# Replacing residues in a minibinder for a TusA family protein

Our target was a sulfurtransferase TusA family protein from Gilvimarinus.

Target sequence: MTKIDPSSSLPSATLVDARQLRCPMPLLRAKQAMRPLAVGDQIEVRATDAGSVRDFHAYVQLAGHQMIEFIDMGDEYVYLIEKGGAV

Starting binder: SIHRRYFERLMRRLRERGYTDVEVEFEELPPEARAVIALFIAGYSEEDMVDLFLIHVRKWLEARQ

In silico complex, binder last:
């Protein structure tokens, strides 16, 4: 068996480009992208503002989402966030 | 002013959600929080602006000591 999940219908992450934006704009773009998504769908956010690291971790906690992956690539940050249950 | 009125509305909504320990004066707001007020005035949803405002005000308060 391959290392790939045989459930081949895994949702694709919606891309959210927030590079070169200052706070609060990266969070705003992420919230807007999340709004039409179903619980369990994911967004992939790319940001360059170092302040976004704390902001996105606070956001996922406040909104009940899950940070699936956080990557500091040196020249940008990548956040893979899964939509949690709506309030 | 219109900016102060929107600030006061954001603070009232935070208190309604139980964040009564978030205390900040309009004149002391960090740039990020002021940008949230401007977005609110521009017509972005109140629910989104309350969340963004909370995140940025708390970040600033924690940094101050």
């Amino acid at each position: 068996m391959t290392k790939i999940d045989p459930s081949s219908s895994l949702p694709s992450a919606t891309l959210v480009d927030a590079r070169q934006l200052r706070c609060p704009m990266p969070l705003l773009r992420a919230k807007q992208a999340m709004r039409p998504l179903a619980v369990g769908d994911q967004i992939e956010v790319r940001a360059t503002d170092a302040g976004s690291v704390r902001d996105f971790h606070a956001y996922v906690q406040l909104a009940g989402h899950q940070m699936i992956e956080f990557i500091d690539m040196g020249d940008e940050y990548v956040y893979l966030i899964e939509k949690g249950g709506a309030v | 002013s219109i900016h102060r009125r929107y600030f006061e509305r954001l603070m009232r909504r935070l208190r309604e959600r139980g964040y009564t320990d978030v205390e900040v004066e309009f004149e002391e707001l960090p740039p990020e929080a002021r940008a949230v007020i401007a977005l609110f005035i521009a017509g972005y949803s109140e629910e989104d602006m309350v969340d963004l405002f909370l995140i940025h005000v708390r970040k600033w308060l924690e940094a101050r000591q």

Every structure and change in binding I describe was predicted, and none was measured.

## D48E/L52K

Let's begin with D48E/L52K, in the binder's third helix. D48 formed salt bridges with target K31 and R35, while L52 rested against target L27, L28 and K31.

With both replacements, the complex was predicted to form far less readily. No reliable pose emerged. Lysine probably suited those leucines and their positive neighbour poorly, but we can't separate its effect from the longer acid's.

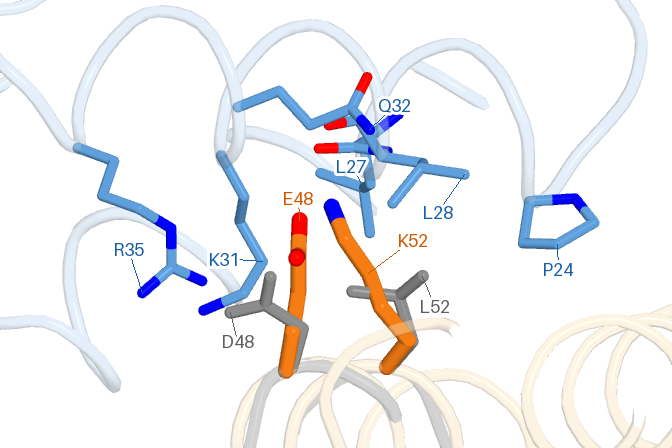
D48E/L52K on the earlier pose, with old side chains gray, new ones orange, and target residues, including L27, L28, K31 and R35, blue. Each close-up shows one of several predicted models, with close polar atoms joined by dashes; the text goes by what most predictions agree on, which may be fewer bonds.

## H56Q

On the same helix, H56Q replaced a histidine that touched target P24 and hydrogen-bonded to target D55.

This mutant was predicted to perform better than the running best, and took its place. Glutamine kept both contacts. Binder I55 now reached target D55, while binder K59 lost a hydrogen bond to the target's G51 backbone. Perhaps the flexible amide met the aspartate more comfortably than a ring could.

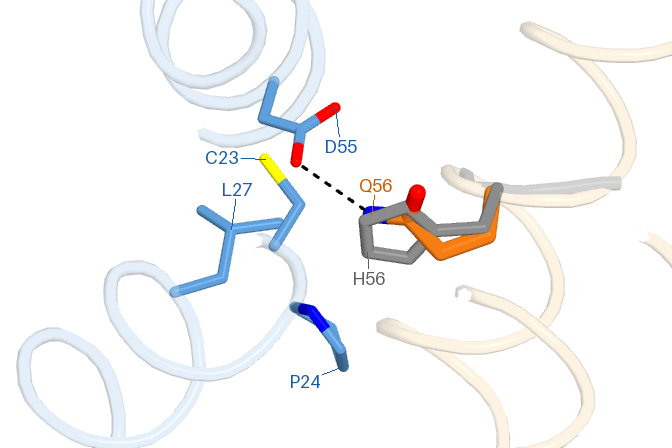
H56Q with target C23, P24, L27 and D55.

## I55V/K59Q

I55V/K59Q changed two more third-helix residues. I55 lay against target L27, D55, A58, Y59 and L62; K59 touched target R54 and formed a salt bridge with target D55.

Think of this pair as a predicted downgrade to binding. Valine lost target D55 and A58. Glutamine hydrogen-bonded to target D55 and, through a backbone contact, R54, but those bonds apparently couldn't repay the lost charge and packing.

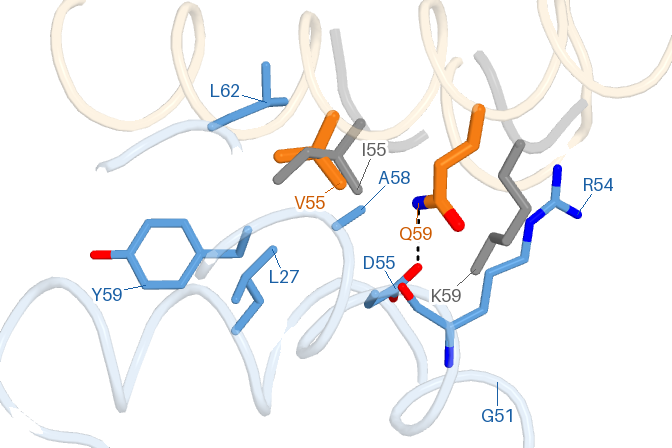
I55V/K59Q with target L27, R54, D55, A58, Y59 and L62.

## I55V

Now take I55V alone, which removed one carbon from that same well-surrounded isoleucine.

With this replacement, the modelled complex formed less readily. Valine kept target L27 and D55 but lost A58, Y59 and L62, suggesting that it was too short to span this largely hydrophobic patch.

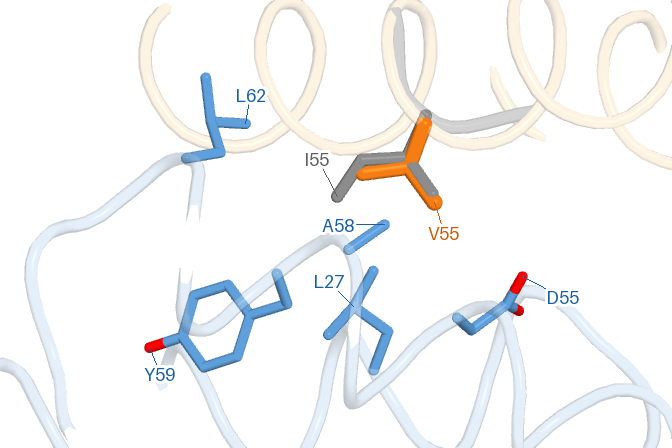
I55V with target L27, D55, A58, Y59 and L62.

## Y44H/D48N

Y44H/D48N changed a loop tyrosine lying against target L28, and neutralized the aspartate paired with target K31 and R35.

In the predictions, this mutant performed far worse than the running best. It couldn't be placed confidently on the target. Lost charge attraction or a smaller, more polar ring could have been responsible.

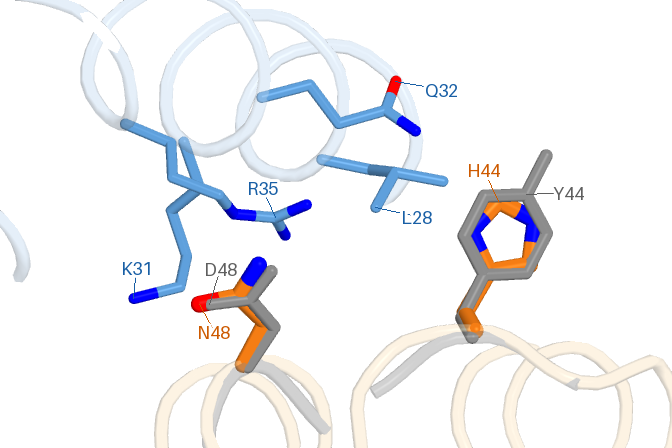
Y44H/D48N on the earlier pose, with target L28, K31, Q32 and R35.

## D48P

D48P changed only that third-helix aspartate, the partner of target K31 and R35.

Think of it as a large downgrade to computed binding. Again, there was no dependable pose. Proline offers neither a negative charge nor a backbone amide hydrogen, so it may have disturbed the helix as well as removing the salt bridges.

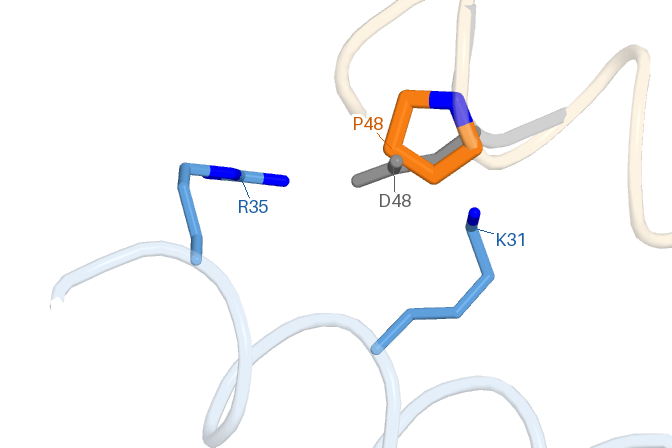
D48P on the earlier pose, with target K31 and R35.

## L39Y

Let's move to the second helix, where L39Y replaced a leucine nestled against target M25 and L28.

With tyrosine there, the complex was expected to form less readily. The ring touched the same residues, so the contacts don't explain the result, though its bulk may have fitted awkwardly.

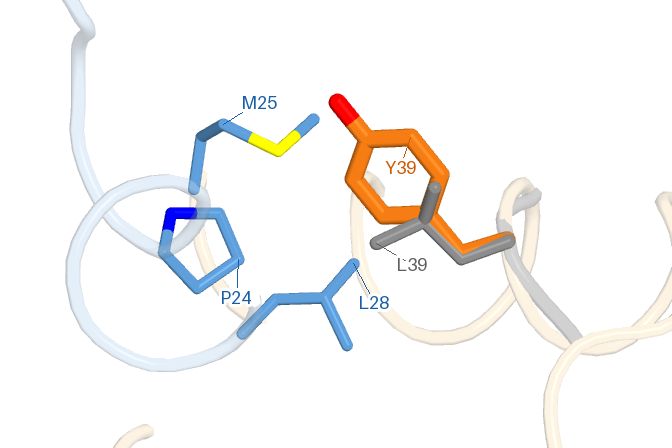
L39Y with target P24, M25 and L28.

## D51Y

Back on the third helix, D51Y replaced an aspartate that touched target L62 and formed a salt bridge with target K31.

Against the target, this mutant was predicted to perform worse than the running best. Tyrosine still touched both and added target Y59 and A63, but the salt bridge vanished, and binder E32, L39 and L52 lost contacts. The added surface seemingly didn't compensate.

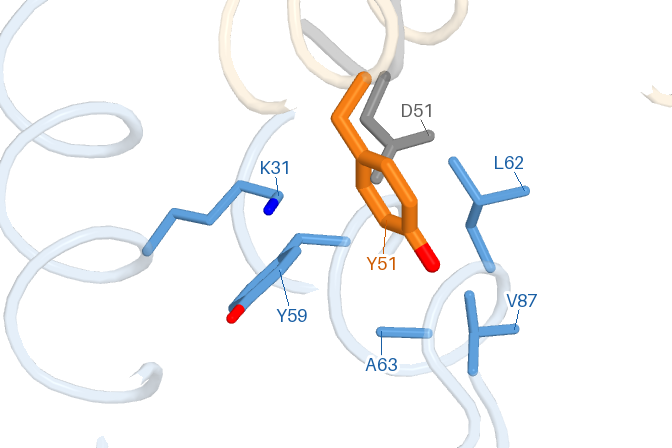
D51Y with target K31, Y59, L62 and A63.

## L39A

L39A cut the leucine beside target M25 and L28 down to a methyl group.

Count this as a downgrade to predicted binding. Alanine only grazed target L28, and binder I55 lost touch with target D55. Alanine probably offered too little surface here.

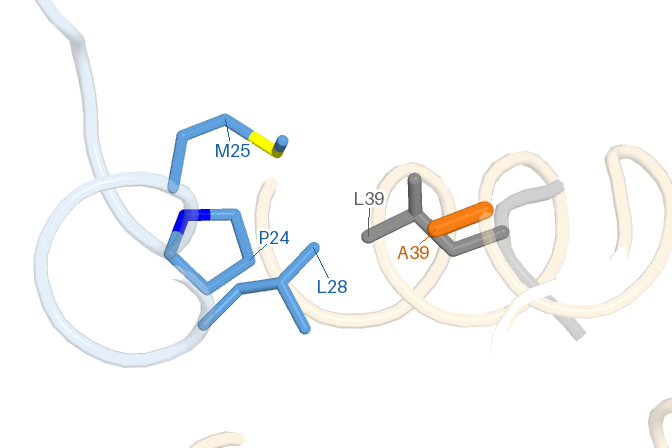
L39A with target P24, M25 and L28.

## L39I

L39I kept the size of that leucine, which touched target M25 and L28, but moved its branch toward the backbone.

When the binder underwent this replacement, the computed complex formed less readily. Isoleucine retained both partners, while binder D51 lost its packing against target K31. Hydrophobicity alone apparently wasn't enough.

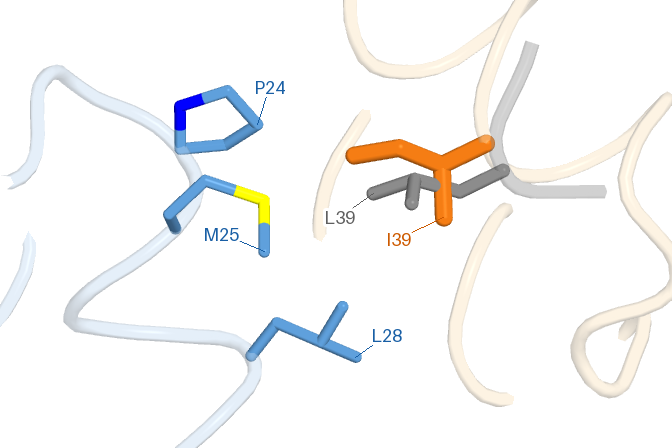
L39I with target P24, M25 and L28.

## L39T

L39T put a small, branched side chain with a hydroxyl where leucine had met target M25 and L28.

This mutant performed better than the running best in the predictions, so L39T was carried forward with H56Q. Threonine settled against target P24 instead. Binder M49 gained target L28 and binder Q56 gained target C23, while binder A35, L52 and I55 gave up contacts. Threonine may have been small enough to let the interface resettle, yet large enough, unlike alanine, to pack.

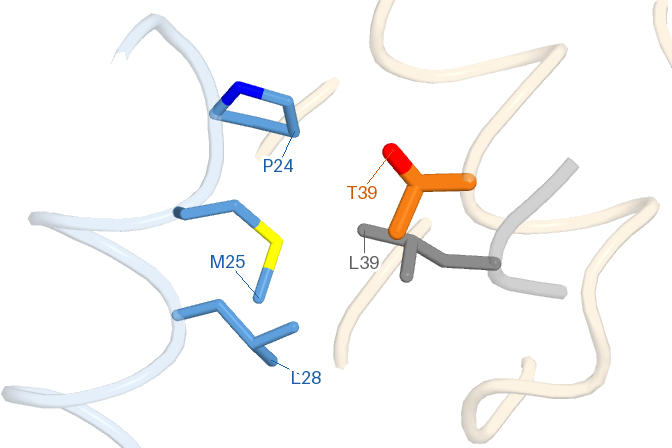
L39T with target P24, M25 and L28.

## Y19T/E47D

Y19T/E47D takes us to the rim. Y19, in a loop, only brushed target L62, and E47, on the third helix, scarcely reached target K31.

Think of the pair as a predicted upgrade to binding; both replacements joined the running best. T19 made no consistent target contact, and D47 still just grazed target K31. The contacts don't explain the gain, and neither replacement can claim it alone.

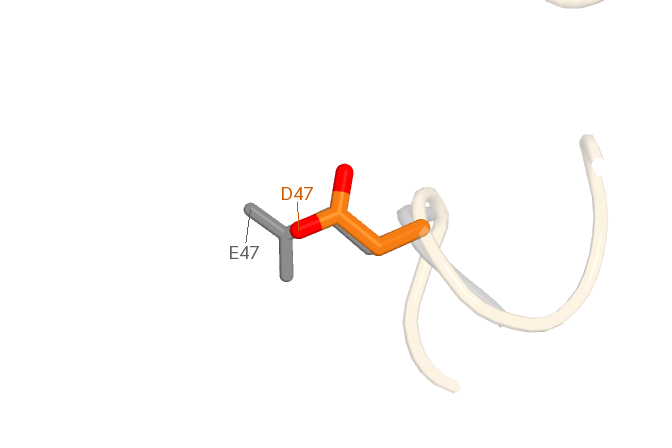
E47D, with no target residue near enough to draw.

## T39L/M49L

T39L/M49L restored leucine where threonine touched target P24, and replaced the third-helix methionine resting on target L28.

With these replacements, the complex was predicted to form much less readily. L39 regained target M25 and L28, but L49 hardly reached L28, and binder D48 lost its salt bridge with target K31. Perhaps the pair undid the resettled fit, though their separate shares remained unknown.

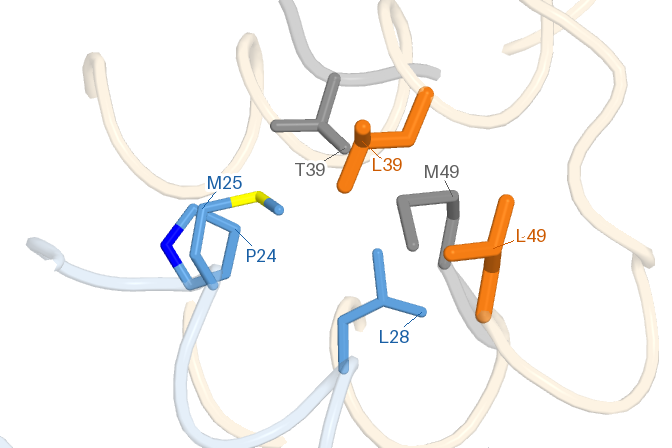
T39L/M49L with target P24, M25 and L28.

## L52G/I55V

L52G/I55V trimmed the middle of the third helix. L52 covered target L27 and L28, and I55 met target L27, A58, Y59 and L62.

As modelled, this mutant performed far worse than the running best. The binder adopted a different pose, with neither position in lasting contact. It had probably lost its hydrophobic anchor, and glycine may also have loosened the helix.

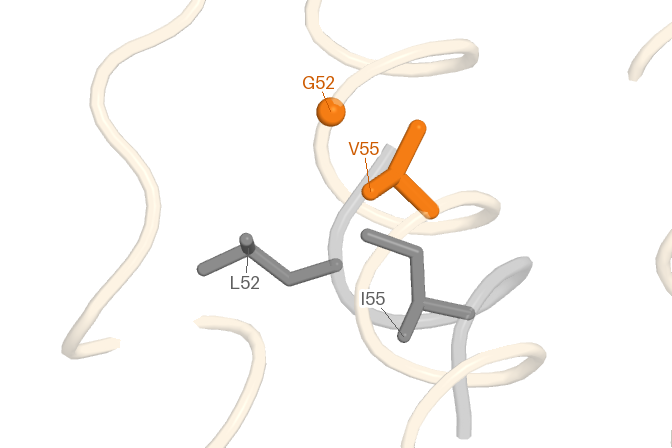
L52G/I55V, with the old binder laid onto the new pose and no target residue near enough to draw.

## I55V alongside Y19T/L39T/E47D/H56Q

I55V then returned alone in the updated running best, where isoleucine touched target L27, A58, Y59 and L62.

This time, think of it as a large downgrade to predicted binding. Valine touched target L27, D55 and Y59 but missed A58 and L62. Once more, isoleucine's extra reach seemed to matter.

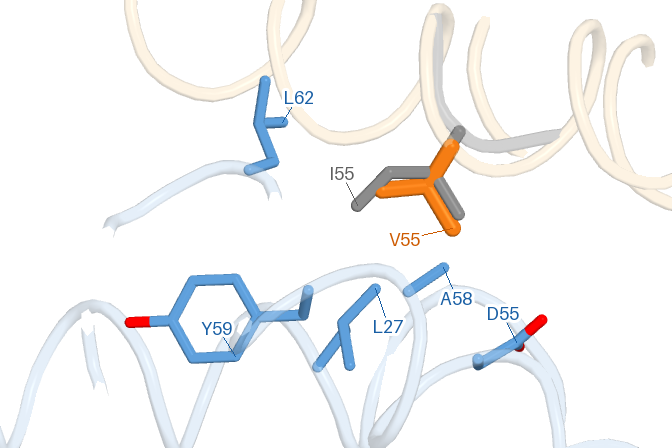
I55V with target L27, D55, A58, Y59 and L62.

## T19H

T19H put a ring back at a binder loop position where threonine had no regular target partner.

With histidine there, the complex was expected to form far less readily. It found no steady partner either, so contacts can't explain this. Threonine might have suited the binder's own loop better than either ring, but that's a guess.

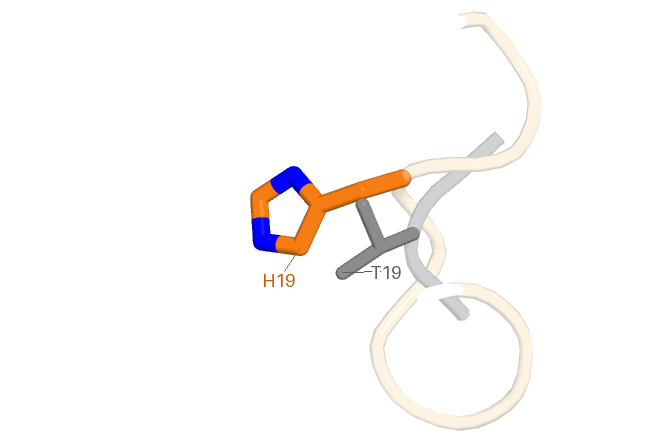
T19H, with no target residue near enough to draw.

## L54I

L54I changed a third-helix leucine that by now only skimmed target L62.

This mutant was predicted to perform worse than the running best. Isoleucine made no persistent target contact, and branching beside the backbone may have suited the helix less well.

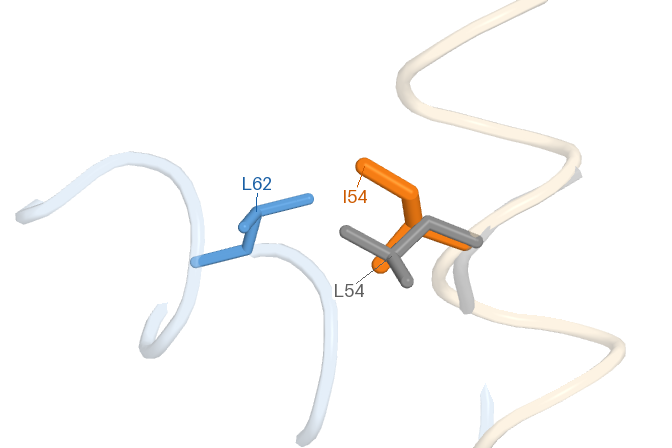
L54I with target L62.

## Y19T/L39T/E47D/H56Q

The best design overall carried Y19T/L39T/E47D/H56Q. It was predicted to bind far better than the starting binder, with a confidently modelled interface.

Final binder: SIHRRYFERLMRRLRERGTTDVEVEFEELPPEARAVIATFIAGYSEDDMVDLFLIQVRKWLEARQ

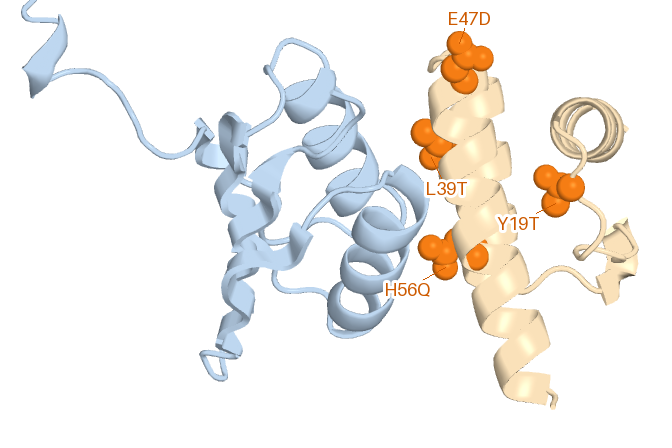
The whole final complex, with the target pale blue, the binder pale orange and the side chains changed by Y19T/L39T/E47D/H56Q as orange spheres.

So what did this target want? The predictions favored a hydrophobic centre on the binder's third helix: M49 and L52 against target L28, and L52 and I55 against target L27, with isoleucine also reaching target A58, Y59 and L62.

Around that centre, they favored complementary polar groups: acidic binder D48 and D51 facing target K31, with D48 also reaching target R35, and the binder's Q56 amide and positive K59 facing target D55. On the second helix, modestly sized T39 joined V36 against target P24, and did better than leucine, isoleucine, tyrosine or alanine.

The predictions argued against shortening binder I55, and against proline at binder position 48, tyrosine at 51, isoleucine at 54 or histidine at 19. Charging or removing the binder's L52 side chain also looked risky, although both were tried only alongside another replacement.